The target is a THIF-type NAD/FAD binding fold domain-containing protein from Acidithiobacillus, and the chain used here may be just one domain of it.

Target sequence: MIMFHCKLPMNNRIKVAIVGAGGNGAQMAAGIAQISVAMQARGGLPLHVTIYDDDRVSTANVGRQLFSPADVGRYKSDVIAERTNWFYSMDWVSEPVRINQKEGRYSYTDFFRSDIVISAVDTAKSRLDIEQSFTDDRYKSLPTYILDVGNRTRTGQVVLGAIFRNKYQLPTLSLLYPEITDDDFQEQDQGPSCSLAEALQKQDLFVNRDVTTSALHILWDMISKRSIEYHGAFINLETMRRTPLKIDRATWLRMNPDIEQYLTED

The site combined strands bearing hydrophobic side chains with helices and loops rich in acidic ones. The binder was a nanobody of 118 residues.

Starting sequence: QGQLVESGGGLVQPGGSLRLSCADAGDDLSNYVTAWYRQAPGKERELVARIYRKGRTRYADFVKGRFTISRDNAKSTLYLQMNSLKPEDTAMYYCARREVFAPEYDYWGQGTRVTVSA

Backbone model:
Amino acid sequence: MIMFHCKLPMNNRIKVAIVGAGGNGAQMAAGIAQISVAMQARGGLPLHVTIYDDDRVSTANVGRQLFSPADVGRYKSDVIAERTNWFYSMDWVSEPVRINQKEGRYSYTDFFRSDIVISAVDTAKSRLDIEQSFTDDRYKSLPTYILDVGNRTRTGQVVLGAIFRNKYQLPTLSLLYPEITDDDFQEQDQGPSCSLAEALQKQDLFVNRDVTTSALHILWDMISKRSIEYHGAFINLETMRRTPLKIDRATWLRMNPDIEQYLTED
Amino acid sequence: QGQLVESGGGLVQPGGSLRLSCADAGDDLSNYVTAWYRQAPGKERELVARIYRKGRTRYADFVKGRFTISRDNAKSTLYLQMNSLKPEDTAMYYCARREVFAPEYDYWGQGTRVTVSA
Repeated sequence: MIMFHCKLPMNNRIKVAIVGAGGNGAQMAAGIAQISVAMQARGGLPLHVTIYDDDRVSTANVGRQLFSPADVGRYKSDVIAERTNWFYSMDWVSEPVRINQKEGRYSYTDFFRSDIVISAVDTAKSRLDIEQSFTDDRYKSLPTYILDVGNRTRTGQVVLGAIFRNKYQLPTLSLLYPEITDDDFQEQDQGPSCSLAEALQKQDLFVNRDVTTSALHILWDMISKRSIEYHGAFINLETMRRTPLKIDRATWLRMNPDIEQYLTED
Repeated sequence: QGQLVESGGGLVQPGGSLRLSCADAGDDLSNYVTAWYRQAPGKERELVARIYRKGRTRYADFVKGRFTISRDNAKSTLYLQMNSLKPEDTAMYYCARREVFAPEYDYWGQGTRVTVSA
């Protein structure tokens, strides 16, 4: 079993960006708050968390996503950050903006300084924009980790990537699954929903919870142990199985042989 | 869990053609990313061709336009049309499938042998 040693700040707060505050993002936020509490209970520093999402809460979001009718019309990032700060006495920041790798570089300087990026967006383009934000990051002394969470109707996936000096210590989602770069790729089988009833036909009620719990296990090991054995998971609710994504170069190259040139040397 | 069964291998002269088939008993291949791999004696298993759920294909560099992967969703069957075969194409050929975003191909056939010699 191969252990990957996670390099993170030792004497400064770990900077966490949560991109997307929808179904997966809101669930991740709740778990990340618990991690920050647990770190402080161990004598560590709280996480420095910023939430990025330019969407507003709709009536269709209430129930399946962690929003109430009172939240409708508000920015999702504002709701989650304010809720978390009130409940846990934290200092999370809301940035109600959409991350765009090129246009926003000078407007989002804190984003590019993140240690851990939680990619909880729902389109392939948004995932690629997030990944591409860190491919030319020669100034950093530590890797950038991108923890990608996503789901289909009754399946979900978690992939932790690690980028350092223009190489991948752990391949990101787009490297392992190059099909997401296709113009006709649809991450979800169906388009956006106008109501909760319609949303439930497109996504199972609890798929986000299963996916994000798996991601939070990896994130907690990264932060608390600074080492991990797996950098992802696949969840299939039809079979009730959770399959780990092993830290294994042979497996990565079997999935996509074209990525070898982008990986760090073993 | 489904079972993948390959067929269509055999002995063929250089320059010849074969068509490999792979059927998935009890499951619908249109729900999966599917691929052909090959393994020559003493070598590791290597990708030959892959077809994604929506129909996009990828080929190993050594294929150079000689092979075509396809899938008949109505018959739940994966194909590999191999033309202009060379002695170096001699190998066991395996079909495999994975769900979109699964971490590995977790269902493999038993393989069908292709031998290219005079």

Every structure and change in binding described here was predicted by computation, and none was observed in an experiment. Residues are numbered sequentially along each chain, not by an antibody scheme.

At the start, the binder's CDR3 placed Phe101 among target residues including Tyr177, Ile180, Phe185 and Phe234, and laid Pro103 against the target's Phe234, Thr243, Pro244 and Leu245. Around them, binder residues Arg56, Arg58 and Arg98 formed salt bridges with the target's Asp182, Asp258 and Glu179, respectively. Each mutant was made from the incumbent, the best design so far, and compared with it.

As far as predicted binding went, swapping Phe101 to Ile and Ala102 to Ile in CDR3 was highly detrimental. Phe101 had filled a largely hydrophobic patch, Ala102 had rested on the target's Phe234, and both had made backbone hydrogen bonds to the target's Tyr177. The mutant could not be placed reliably, so its contacts were unknown. Adjacent β-branched residues, which are bulky close to the backbone, may have distorted the loop. The starting design remained the incumbent.

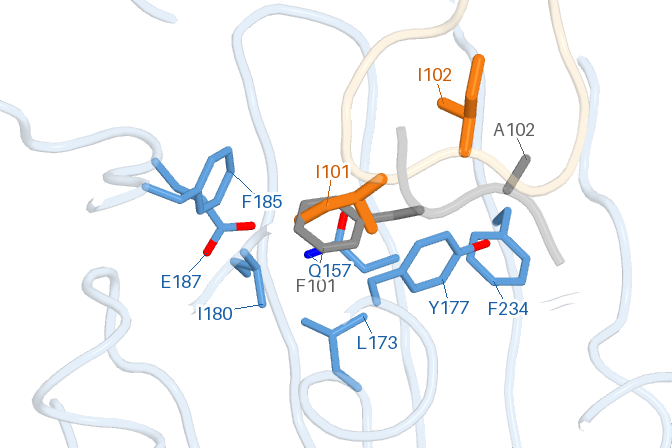
Phe101 to Ile and Ala102 to Ile near the target's Tyr177, Phe185 and Phe234, with old side chains in gray, new ones in orange and target residues in blue. Dashes in these pictures mark polar contacts in a single prediction; only those that persist from model to model count as bonds in the text.

When Pro103 to Tyr was put into CDR3, predicted affinity rose. Tyrosine kept the proline's neighbors, reached the target's Tyr177, Ala233 and Met255, and hydrogen-bonded to the target backbone at Val158, Ala233 and Phe234. Fuller coverage of this surface apparently outweighed losses elsewhere, including the salt bridge from the binder's Arg98. This mutant became the incumbent.

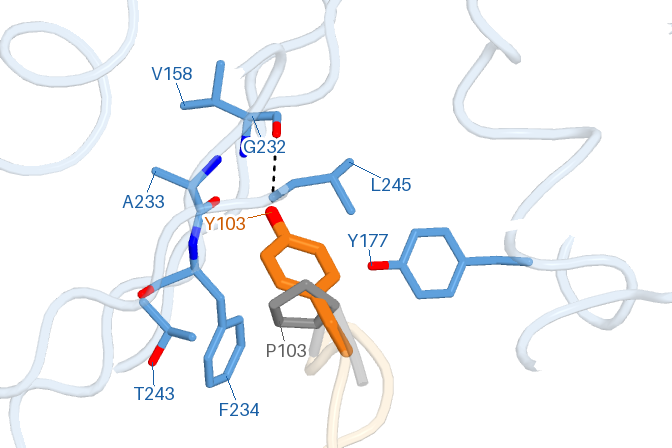
Pro103 to Tyr among the target's Val158, Tyr177, Ala233, Phe234 and Leu245.

In the mutant with Lys54 to Arg and Arg58 to Phe, both in CDR2, modelled binding was roughly preserved. Binder position 54 still lay against the target's Asp184. Phe58 kept contact with the target's Pro257 but, having no charge, gave up the salt bridge to neighboring Asp258. A few CDR3 contacts also disappeared, with little net effect. Neither swap was carried forward.

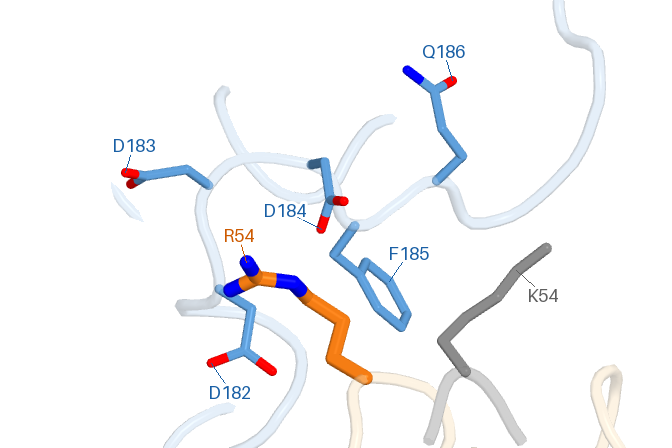
Lys54 to Arg beside the target stretch from Asp182 to Gln186.

The binder was altered by Arg56 to Ser in CDR2 and Ala102 to Val in CDR3, and its predicted grip loosened. Arg56 had stretched across the target's Pro178, Glu179, Thr181 and Asp182, combining packing and hydrogen bonds with a salt bridge. The short serine managed only a hydrogen bond to that aspartate. Val102 left the target's Phe234 and merely grazed its Thr155 and Tyr177, while the binder as a whole shifted. Either swap could have been responsible, and the incumbent stayed.

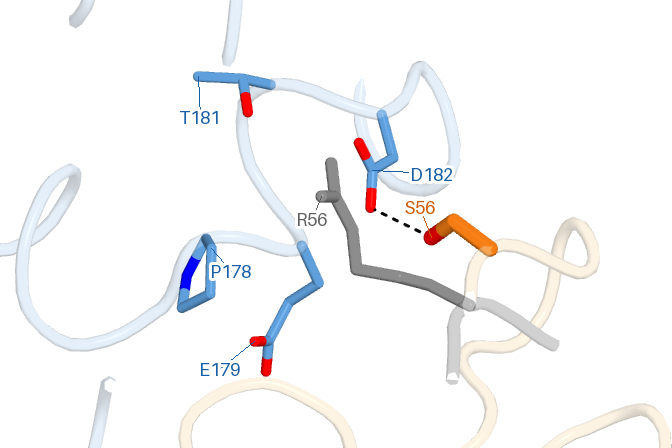
Arg56 to Ser with the target's Pro178, Glu179, Thr181 and Asp182.

For computed binding, Tyr52 to Val in CDR2 together with Arg98 to Lys in CDR3 was detrimental. The tyrosine had covered the target's Pro178 and Glu179, whereas the smaller valine reached only the latter. Arg98 had just brushed the target's Tyr177, and lysine found no lasting partner. The binder's Arg50 also lost its hydrogen bonds to the target backbone at Arg254 and Met255, suggesting that CDR2 sat less snugly. Both swaps were dropped.

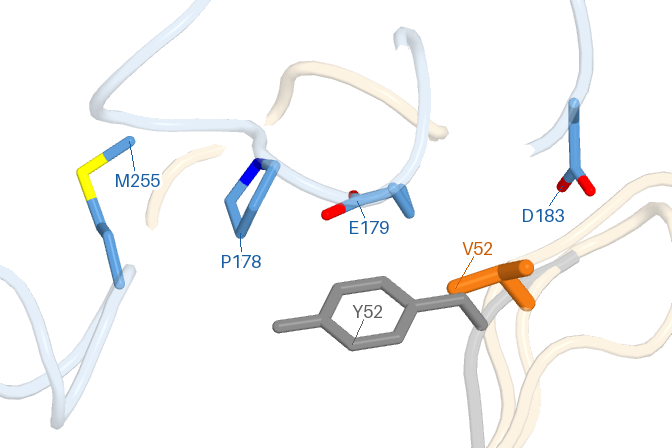
Tyr52 to Val near the target's Pro178, Glu179 and Met255.

With Arg56 to His and Arg98 to Glu put into the binder, predicted affinity fell sharply. No dependable model of the complex emerged, but charge offers a plausible explanation. Histidine, shorter and mostly neutral, is a poor substitute for an arginine paired with the target's Asp182, and glutamate brought negative charge to a loop facing an acidic surface. The incumbent was retained.

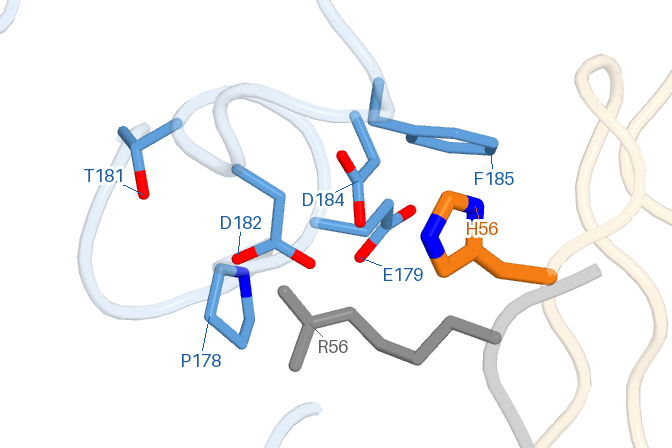
Arg56 to His beside the target's Pro178, Glu179, Thr181 and Asp182.

In the mutant with Lys54 to Arg alone, modelled binding was diminished. Where lysine had simply leaned on the target's Asp184, arginine formed a salt bridge with it and reached the target's Gln188, although the binder's Arg56 lost touch with the target's Glu179. These contacts do not readily explain the decline, and they show that a new salt bridge need not improve a design. Lys54 stayed.

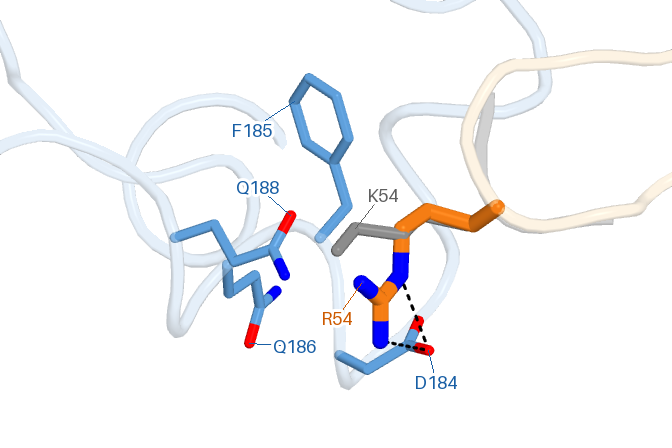
Lys54 to Arg with the target's Asp184, Phe185, Gln186 and Gln188.

CDR3 was altered by Arg98 to Lys and Glu99 to Tyr, and the binder's computed grip was greatly loosened. Beforehand, Arg98 had made only glancing contact with the target's Tyr177, and Glu99 had lain against the target's Phe234. The mutant's placement was too uncertain for contacts to explain the loss or to assign it to either swap. Neither was kept.

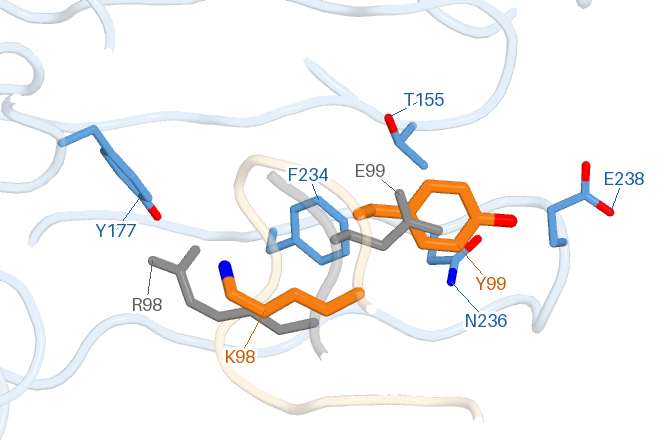
Arg98 to Lys and Glu99 to Tyr near the target's Tyr177, Phe234 and Asn236.

In terms of predicted binding, Val100 to Pro with Tyr103 to Phe was beneficial. Binder position 100 exchanged contact with the target's Phe185 for contact with its Arg152. Phe103 lacked the tyrosine's hydrogen bonds, yet stayed against the target's Tyr177, Ala233, Phe234, Pro244 and Leu245 and added Gly232. Those bonds therefore seemed dispensable in this combination. Proline may have stiffened CDR3, or a less polar ring may have suited the hydrophobic strands, but the effects could not be separated. Both swaps entered the new incumbent.

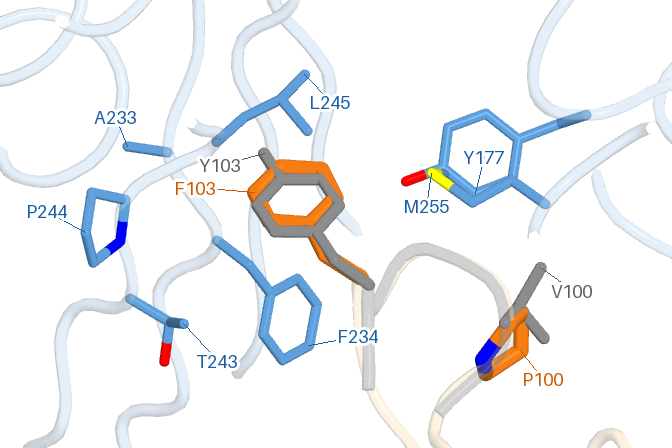
Val100 to Pro and Tyr103 to Phe with the target's Tyr177, Phe234, Pro244 and Leu245.

When Val33 to Ile in CDR1 and Phe101 to Leu in CDR3 were introduced, expected affinity fell steeply. Val33 had scarcely reached the target's Glu179, and isoleucine made no stable contact. Leu101 held on to the target's Gln157, Tyr177 and Phe185 but lost its Leu173, Ile180 and Phe234. Poorer filling of the patch in this setting may have contributed, as may an indirect effect of Ile33. The incumbent stood.

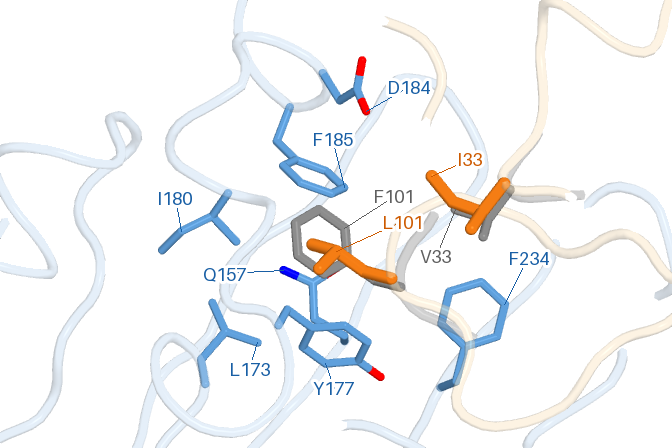
Val33 to Ile and Phe101 to Leu with the target's Leu173, Tyr177, Ile180, Phe185 and Phe234.

In the mutant combining Arg58 to Tyr, Phe101 to Leu and Phe103 to Met, modelled binding was enhanced. This time Leu101 sat against the target's Tyr177, Glu179, Ile180 and Phe185, and its backbone hydrogen bond moved from Tyr177 to Glu179. Met103 lay along the target's Phe234, Thr243 and Leu245, while Tyr58 kept the target's Pro257 and lost the bridge to Asp258.

Other binder residues adjusted too. Arg53 was no longer close to the like-charged target residue Arg152 and paired with the target's Asp183, which the binder's Lys54 now touched as well. The smaller CDR3 side chains may have let both loops settle differently, which could explain why leucine fared better in this company. No single swap could be credited, and all three passed into the new incumbent.

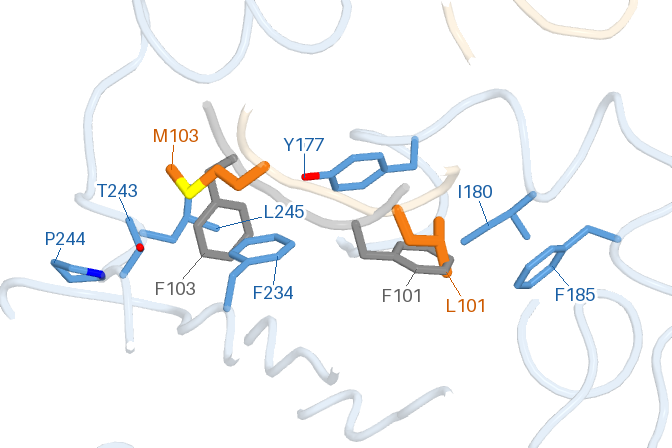
Phe101 to Leu and Phe103 to Met among the target's Tyr177, Ile180, Phe185, Phe234 and Leu245.

Altering the binder by Arg56 to His and Met103 to Val loosened its predicted grip. Arg56 had bridged the target's Asp182 and Asp258, whereas histidine held no consistent contact. Val103 touched the target strand from Thr243 to Leu245 but no longer reached the target's Phe234. The CDR2 contacts with the target's Asp183 also receded. Lost charge and shorter reach were both plausible causes, and the swaps were discarded.

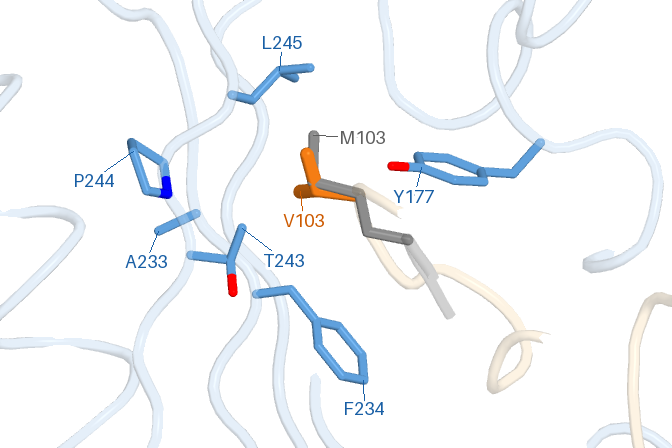
Met103 to Val beside the target's Phe234, Thr243, Pro244 and Leu245.

As far as computed binding went, Arg98 to Lys with Pro100 to Tyr was strongly detrimental. In this incumbent, Arg98 rested on the target's Tyr177 and paired with its Glu179, and lysine sustained neither interaction. Pro100 had only skimmed the target, while Tyr100 met the target's Arg152 and hydrogen-bonded to its Asp183. However, the binder's Arg53 again lay near the positive Arg152, and binder residues Arg50 and Leu101 each lost a hydrogen bond. The tyrosine's gains apparently could not offset these costs, so the incumbent remained.

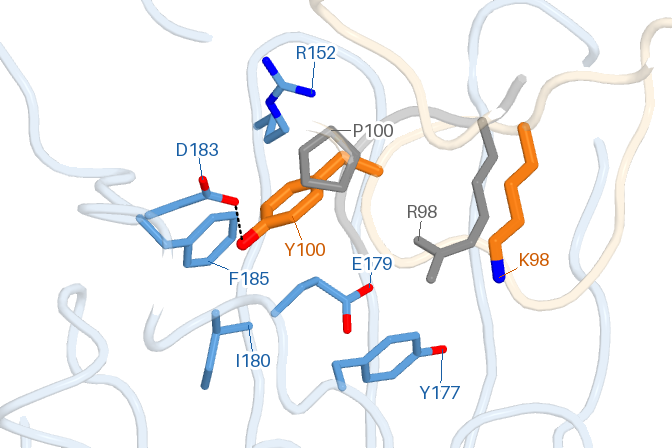
Arg98 to Lys and Pro100 to Tyr near the target's Arg152, Tyr177, Glu179 and Asp183.

When Leu101 to Thr was put into CDR3, predicted affinity fell markedly. Threonine hydrogen-bonded to the target's Gln157 and touched its Leu173, Tyr177 and Phe185, but gave up the target's Ile180 and Glu179. The binder's Arg50 also lost its hydrogen bond to the target backbone at Met255. Because this swap came alone, the decline belonged to it, probably because a small, polar, β-branched side chain suited the hydrophobic patch poorly. Leu101 was kept.

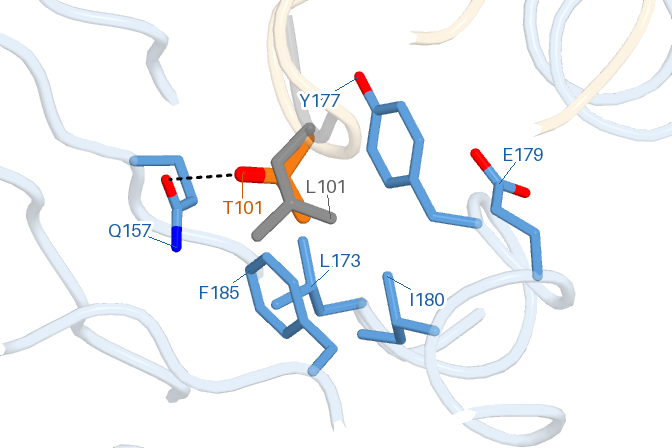
Leu101 to Thr among the target's Gln157, Leu173, Tyr177, Ile180 and Phe185.

The best design overall carried Arg58 to Tyr, Val100 to Pro, Phe101 to Leu and Pro103 to Met. It was predicted to bind far better than the starting nanobody, and its interface was modelled with confidence.

Final sequence: QGQLVESGGGLVQPGGSLRLSCADAGDDLSNYVTAWYRQAPGKERELVARIYRKGRTYYADFVKGRFTISRDNAKSTLYLQMNSLKPEDTAMYYCARREPLAMEYDYWGQGTRVTVSA

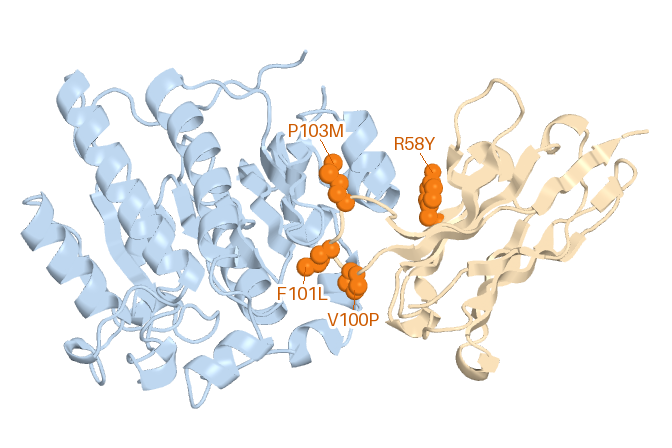
The whole final complex, with the target in pale blue, the binder in pale orange and the side chains that differ from the start as orange spheres.

Against this target, the predictions favor a hydrophobic CDR3 tip flanked by positive charge. Binder position 101 does best with a sizeable nonpolar side chain against the target's Tyr177, Ile180 and Phe185, either phenylalanine or leucine depending on the accompanying swaps. Position 103 favors an aromatic ring or methionine spanning the target's Phe234 and Leu245, with a small alanine retained at 102. Pro100 and Tyr58 fit this binder, although neither was tested alone.

Around that core, the predictions favor keeping the binder's Arg53, Arg56 and Arg98 opposite the target's Asp183, Asp182 and Glu179, with binder residues Arg50 and Tyr52 holding the target backbone near Met255. Every mutant that replaced Arg56 or Arg98 fared worse, though always alongside another swap. The clearest things to avoid in the binder are threonine at 101 and a lone arginine swap at 54. More tentatively, the predictions disfavor β-branched residues from 101 to 103, and the loss of arginines facing the target's acidic stretch from Glu179 to Asp183.